The starting design is a nanobody (VHH) modelled against an aminoglycoside phosphotransferase domain-containing protein, where it sits across a helix and neighbouring loops.

Target sequence: MERWLRLAGDAIDPADAAYLRERRDGFAAAAAALTPQLPPGPIHGDALPRNVHVGPGGPVLVDLETFSADLREHDLVVMALSRDRYGLPAEAYDAFTTTYGWDVREWTGAAVLRGARETASCAWVAQHAPSNPKALTEFERRVASLRDGDETVRWYPF

Starting nanobody: QWQLVESGGGLVQAGGSLRLSCTASGRIPSINVMGWYRQTAGNEREWVAFINKRGITRYADSVKGRFTISRDNAKNTVYLQMNSLKPEDTAVYYCARWDADDDEDEDFDYWGQGTPVTVSS

Backbone model:
Amino acid sequence: MERWLRLAGDAIDPADAAYLRERRDGFAAAAAALTPQLPPGPIHGDALPRNVHVGPGGPVLVDLETFSADLREHDLVVMALSRDRYGLPAEAYDAFTTTYGWDVREWTGAAVLRGARETASCAWVAQHAPSNPKALTEFERRVASLRDGDETVRWYPF
Amino acid sequence: QWQLVESGGGLVQAGGSLRLSCTASGRIPSINVMGWYRQTAGNEREWVAFINKRGITRYADSVKGRFTISRDNAKNTVYLQMNSLKPEDTAVYYCARWDADDDEDEDFDYWGQGTPVTVSS
């Protein structure tokens, strides 16, 4: 995140950069206190070893064992964020959580990981603002949605 | 009905100055960026300068220090003060606006018709 804010430089409002750094620090502190709800592994329904043919990714999941070990609450939160921010249809998200067997949004730590991810995603767009007015408008829109506490304002992928 | 209306182009000698203006009319979202592109014969449009509603400005390296973009939010008008003009600044200059939109539509790139600027040596 910090590298992307440096690349953005004076192309973004310094108050917005300061706001994102404050969010980063707050969520990093909160994340350090979290108790994970999942054993090591990406899928809580890690019934995938027990239920290889459940999901659309059955054979693929065998090849993803190392990737599966990294698909933790953070990765599940990315799926939930895609529903709210990036236009993943609610039906697709519900099908995923039904197949997986758990909705990470039921975990109180999800809001902390989501906030950290949203903050980093703003900085990612900001790095493009120096030469891209579309990136500048999207950055300002994302930051406004965070300041307003509106978790449902959709963000355009960048 | 809204549109971008440009003015201020023309013919000028090298070292001279021009001031372009562009007024947006109609309904304008609270978050937007306004600015200028230019196009020379046979080339793609290149961005020149842009400014947001809070006064943050960006300039292409080729114009930095010679051009100044400014904005009057109450009039929805953007200005490009072009100083120390060079023959390579000869182009059609297009006003543009990029809106932040709350729905799933892409950002709209709104363009003026263009105003020709010719810098003679």
């Amino acid at each position: 995140m910090e590298r992307w804010l440096r690349l953005a430089g004076d192309a973004i409002d310094p108050a917005d950069a300061a706001y994102l750094r404050e969010r980063r620090d707050g969520f990093a502190a909160a994340a350090a206190a979290l108790t994970p709800q999942l054993p090591p592994g990406p899928i809580h329904g890690d019934a995938l070893p027990r239920n290889v043919h459940v999901g659309p990714g059955g054979p693929v999941l065998v090849d993803l064992e190392t990737f599966s070990a990294d698909l933790r609450e953070h990765d599940l939160v990315v799926m939930a964020l895609s529903r709210d921010r990036y236009g993943l249809p609610a039906e697709a998200y519900d099908a995923f959580t039904t197949t997986y067997g758990w909705d990470v949004r039921e975990w109180t730590g999800a809001a902390v990981l989501r906030g950290a991810r949203e903050t980093a995603s703003c900085a990612w767009v900001a790095q493009h603002a120096p030469s891209n007015p579309k990136a500048l408008t999207e950055f300002e829109r994302r930051v406004a949605s965070l300041r307003d506490g509106d978790e449902t304002v959709r963000w355009y992928p960048f | 009905q809204w549109q971008l209306v440009e003015s201020g182009g023309g013919l000028v000698q090298a070292g001279g100055s021009l001031r372009l203006s562009c007024t947006a009319s109609g309904r304008i979202p609270s978050i937007n960026v306004m600015g200028w592109y230019r196009q020379t014969a046979g080339n793609e449009r290149e961005w020149v300068a842009f400014i947001n509603k809070r006064g943050i400005t960006r300039y292409a390296d080729s114009v930095k220090g010679r051009f100044t973009i400014s904005r009057d939010n109450a009039k929805n008008t953007v200005y490009l003060q072009m100083n120390s003009l060079k023959p390579e600044d000869t182009a059609v200059y297009y006003c543009a606006r990029w809106d932040a939109d709350d729905d799933e539509d892409e950002d709209f790139d709104y363009w003026g018709q263009g105003t020709p600027v010719t810098v003679s040596s």

Every structure and binding outcome here comes from computation, with no experimental measurement behind it. Residues are numbered sequentially along each chain, not by an antibody scheme.

At the centre, the binder's Val33, Trp47, Phe50 and Trp98 gather around the target stretch from Ser131 to Thr137, where a loop runs into a helix. On one side, CDR2 reaches the target's acidic Asp10, Asp13 and Asp16. On the other, acidic CDR3 residues meet the target's Lys134, Arg141 and Arg154. Each mutant is compared with the parent sequence, meaning the best design so far.

The mutation p.Phe50Ile replaces a CDR2 ring that rests against target Ser131, Asn132, Pro133 and Leu136. Predicted engagement of the target by this mutant wanes sharply. No reliable pose emerges, possibly because a smaller, branched side chain cannot cover the surface that the flat ring spans.

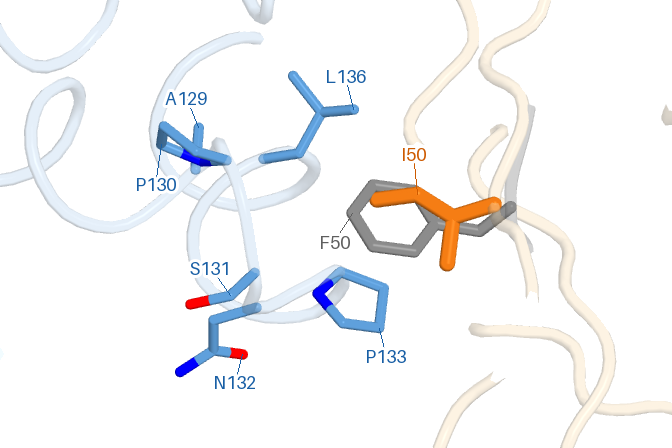
Close-up of p.Phe50Ile laid onto the parent pose near target Ser131, Pro133 and Leu136, with the old side chain gray, the new one orange and target residues blue. The close-ups each come from a single predicted structure, whose polar contacts are dashed; the text counts only contacts that most of the models share.

Also in CDR2, p.Asn52Lys changes a residue that hydrogen-bonds to target Glu140. What it does, basically, is greatly reduce predicted binding. The mutant cannot be placed with confidence. Lysine complements glutamate in charge, but it may be too long for a spot where a short amide already reaches.

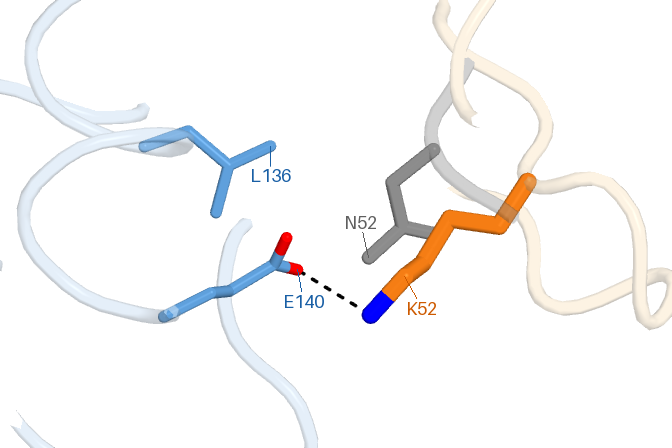
Close-up of p.Asn52Lys with target Leu136 and Glu140.

With p.Phe50Gln, a polar amide replaces the ring lying on target Ser131 to Pro133 and Leu136. Carrying this mutation, the modelled complex appears far less stable than that of the parent sequence. Its geometry is uncertain. Since isoleucine also fares poorly, the site probably depends on aromatic shape as well as hydrophobicity.

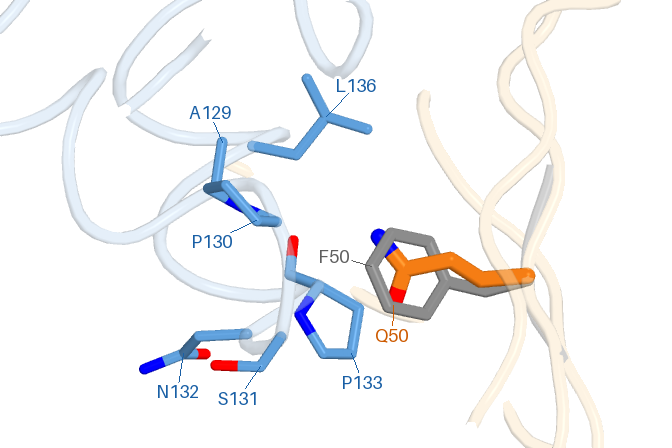
The p.Phe50Gln mutant on the parent pose, beside target Ala129 to Pro133 and Leu136.

In CDR1, p.Val33Leu lengthens a side chain nestled against target Pro133, Leu136 and Thr137. Computed engagement of the target falls steeply. There is no dependable pose to inspect, but valine may already fill this space, leaving no room for another carbon and a shifted branch point.

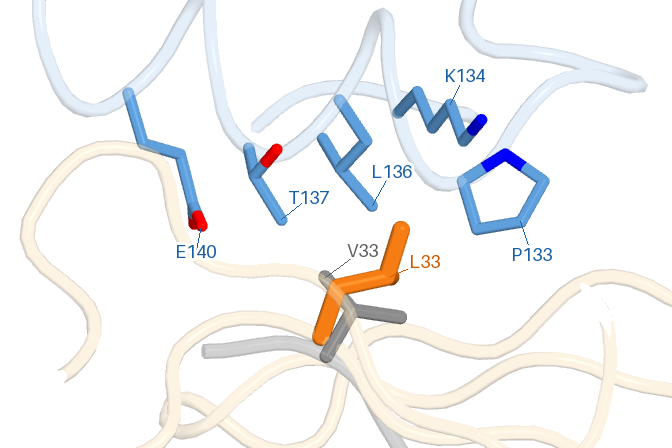
The p.Val33Leu mutant on the parent pose, near target Pro133, Leu136 and Thr137.

In CDR3, p.Ala100Leu enlarges a residue that touches target Thr137 and Arg141. Its basic effect is a large drop in predicted binding. The model settles on no clear arrangement, perhaps because leucine pushes the loop away from a helix that alanine lets it approach closely.

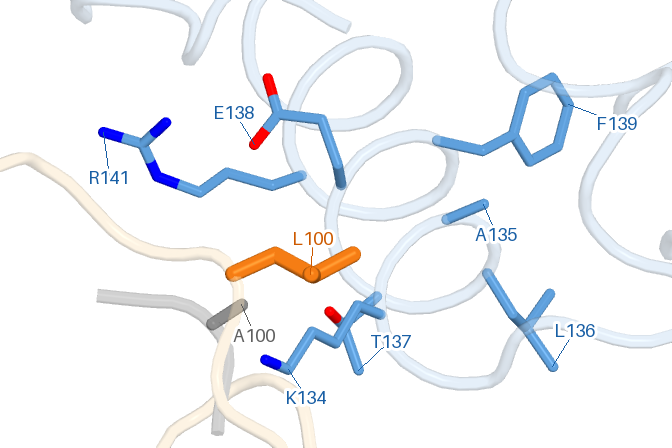
The p.Ala100Leu mutant on the parent pose, near target Thr137, Glu138 and Arg141.

The mutation p.Arg58Ser shortens a CDR2 arginine that forms a salt bridge with target Asp10, lies against Ala11 and Pro130, and hydrogen-bonds to the Pro130 backbone. With serine here, the complex is predicted to be much less stable. No trustworthy pose results. Serine is uncharged and probably too short to link these separate target loops.

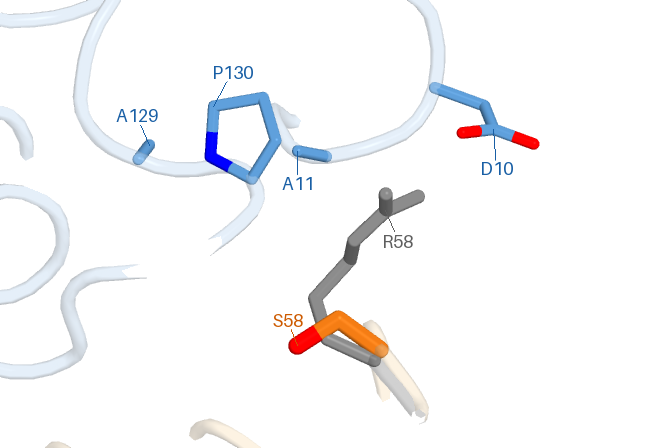
The p.Arg58Ser mutant on the parent pose, near target Asp10, Ala11 and Pro130.

Back in CDR3, p.Trp98Tyr exchanges the indole leaning on target Pro133 and Lys134 for a phenol. Modelled engagement by this mutant weakens greatly. Its placement is unresolved, though a smaller ring plausibly covers less of the proline and the lysine's hydrocarbon stem.

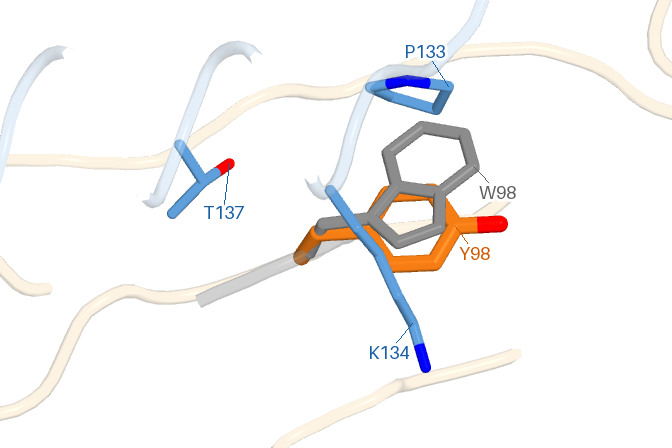
Close-up of p.Trp98Tyr with target Pro133, Lys134 and Thr137.

In CDR2, p.Arg54Lys alters a residue that touches target Asp13 and forms salt bridges with Asp13, Asp16 and Glu140. What this mutation does is boost predicted binding, and it joins the parent sequence. Lys54 keeps the aspartate contacts but gives up Glu140, while binder Asp102 loses its salt bridge to target Arg141. These losses do not explain the gain, though lysine may simply fit the aspartates more comfortably.

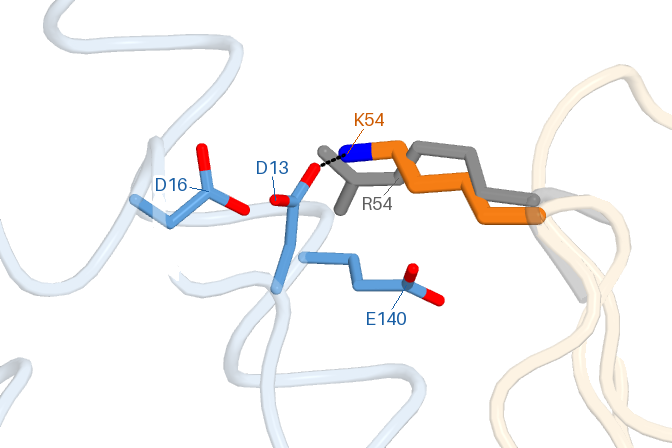
Close-up of p.Arg54Lys with target Asp13, Asp16 and Glu140.

On the Lys54 background, p.Trp98Tyr again replaces the ring against target Pro133 and Lys134. Carrying it, the computed complex appears less stable than that of the parent sequence. Tyr98 retains those contacts and adds packing and a backbone hydrogen bond with target Thr137. The added contacts do not account for the decline, which may reflect the loss of the broader indole.

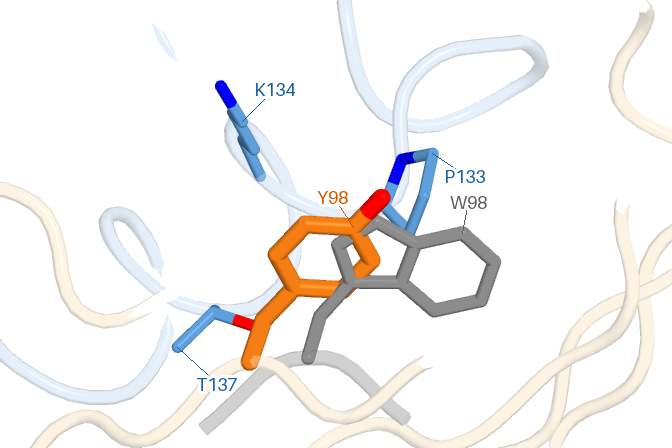
Close-up of p.Trp98Tyr beside target Pro133, Lys134 and Thr137.

The mutation p.Ala100Gly removes a methyl group from a residue that now rests on target Arg141. Predicted engagement wanes drastically. No convincing pose is found. Glycine likely costs packing and loosens the loop, which, together with the leucine result, suggests a narrow size preference.

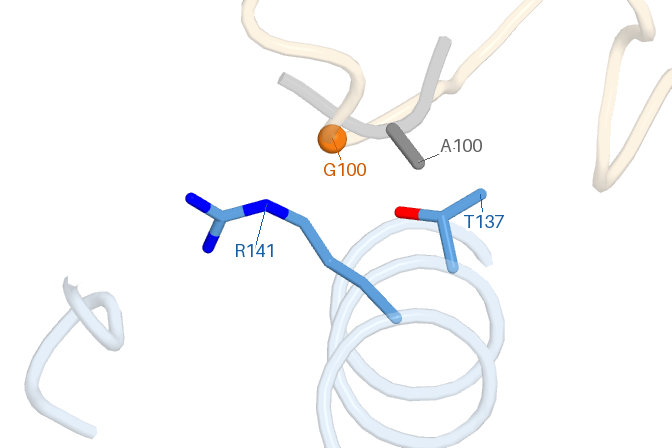
The p.Ala100Gly mutant on the parent pose, near target Thr137 and Arg141.

In CDR1, p.Ile31Tyr puts a ring where isoleucine contacts target Glu140. In essence, it reduces predicted binding. Tyr31 still meets target Glu140 and extends to Arg141 and Ala144, so the contacts alone leave the loss unexplained. The compact isoleucine may sit more easily against the helix.

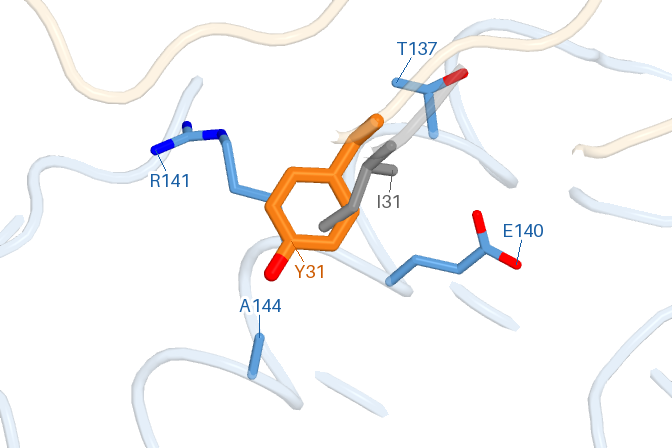
Close-up of p.Ile31Tyr with target Glu140, Arg141 and Ala144.

With p.Arg58Gly, the side chain joining target Asp10, Ala11 and Pro130 disappears altogether. The modelled complex appears far less stable than with the parent sequence. It has no well-defined pose. As with serine, the likely cost is arginine's reach and charge.

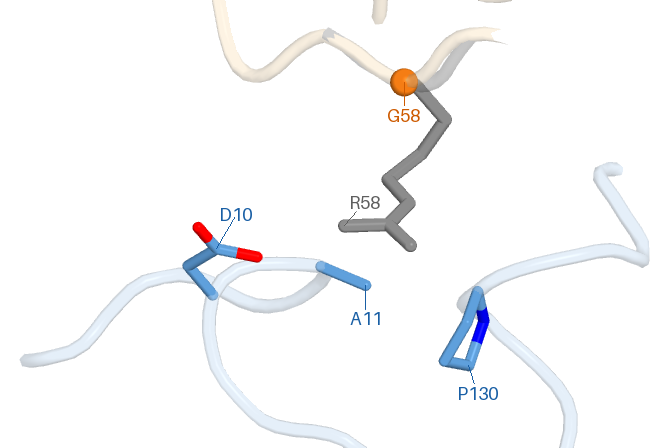
The p.Arg58Gly mutant on the parent pose, near target Asp10, Ala11 and Pro130.

The mutation p.Ile31Leu swaps the residue beside target Glu140 for its isomer. Engagement of the target is predicted to fall sharply. The mutant cannot be positioned reliably. Leucine and tyrosine both lack isoleucine's branch next to the backbone, which may help shape CDR1.

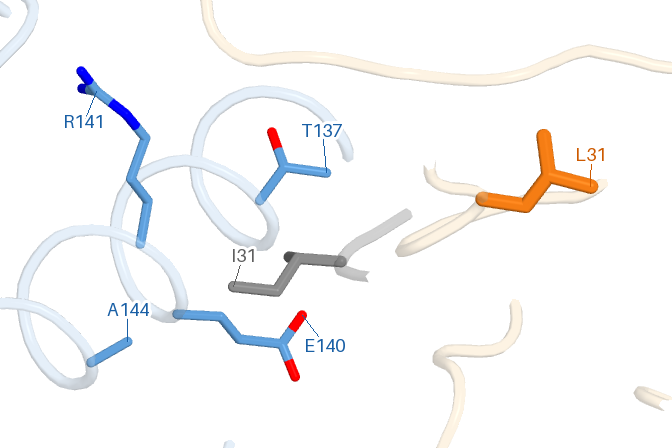
The p.Ile31Leu mutant on the parent pose, near target Thr137, Glu140 and Arg141.

Next door, p.Ser30Arg changes a CDR1 residue with no lasting target contact. What it does is strengthen predicted binding, so it joins Lys54 in the parent sequence. Arg30 forms a salt bridge with target Asp148, probably anchoring the edge of the interface. Binder Ile31 also gains contact with target Thr137, and binder Glu104 a backbone hydrogen bond with target Tyr156. Binder Asp102 comes close to target Asp148, a like-charge approach that the arginine may soften.

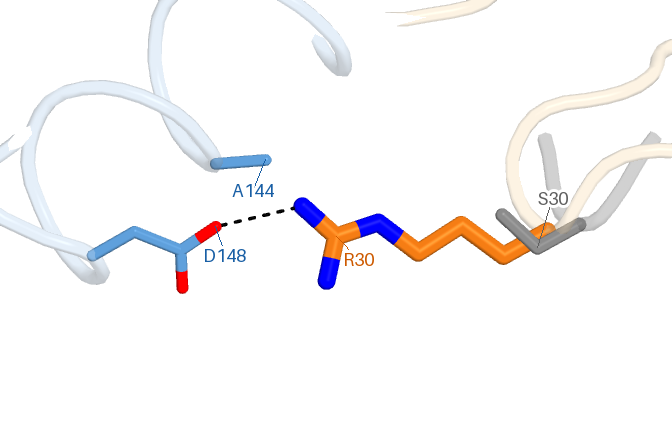
Close-up of p.Ser30Arg with target Ala144 and Asp148.

The mutation p.Asn52Tyr replaces the amide that hydrogen-bonds to target Glu140 with a bulky phenol. Carrying it, the complex appears much less stable in the prediction. No credible pose is available. Both tyrosine and lysine are larger than asparagine, so crowding is a reasonable shared explanation.

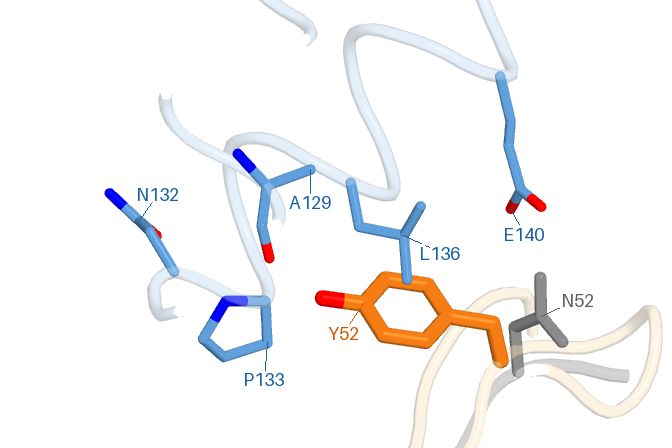
The p.Asn52Tyr mutant on the parent pose, near target Pro133, Leu136 and Glu140.

In CDR3, p.Asp107Ile removes a carboxylate that pairs with target Arg141 and touches Tyr156, but also lies near the target's negative Glu138. Predicted engagement by this mutant intensifies, and the mutation is kept. Ile107 settles against target Lys134, Thr137, Glu138 and Tyr156, so relief of repulsion and added nonpolar packing probably outweigh the lost salt bridge.

The surrounding contacts shift too. Binder Trp98 now touches target Thr137 while binder Ala100 leaves it, and binder Asp105 meets target Arg154. Binder Glu106 gains a backbone hydrogen bond with target Arg141, whereas binder Glu104 and Asp105 lose theirs with target Tyr156.

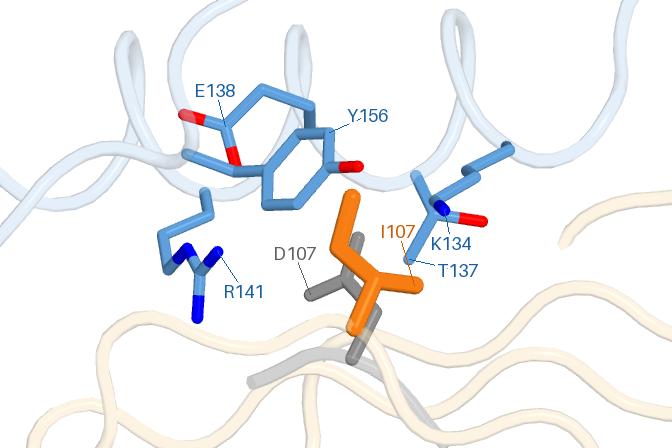
Close-up of p.Asp107Ile with target Lys134, Thr137, Glu138, Arg141 and Tyr156.

The best design overall carries p.Ser30Arg, p.Arg54Lys and p.Asp107Ile. It is predicted to bind far better than the start, with a confidently modelled interface.

Final nanobody: QWQLVESGGGLVQAGGSLRLSCTASGRIPRINVMGWYRQTAGNEREWVAFINKKGITRYADSVKGRFTISRDNAKNTVYLQMNSLKPEDTAVYYCARWDADDDEDEIFDYWGQGTPVTVSS

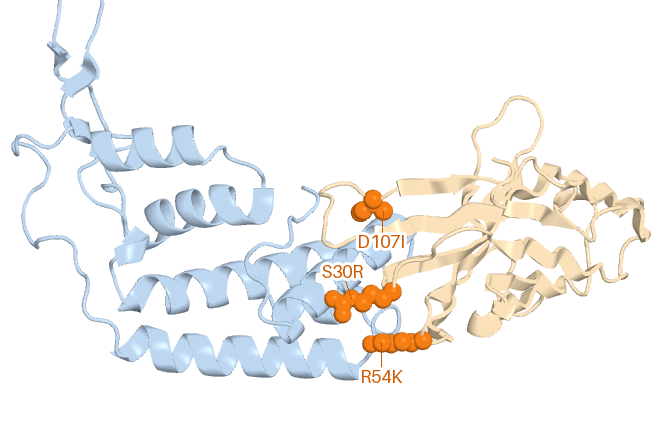
The whole final complex, with the target pale blue, the binder pale orange and side chains that differ from the start as orange spheres.

The predictions favor a closely fitted, largely hydrophobic centre over target Pro133, Leu136 and Thr137. On the binder, that means broad aromatic rings at Phe50 and Trp98, beta-branched side chains at Ile31 and Val33, a small Ala100 beside target Arg141, and a short polar Asn52 facing target Glu140.

Around this centre, they favor positive charges that reach the target's aspartates: binder Arg58 to Asp10, Lys54 to Asp13 and Asp16, and Arg30 to Asp148. At binder position 107, beside target Glu138, nonpolar isoleucine is preferred to aspartate. The changes to avoid are shortening Arg58, enlarging Asn52, resizing Ala100 and replacing the central rings. Even conservative swaps to leucine at positions 31 and 33 carry a large predicted cost.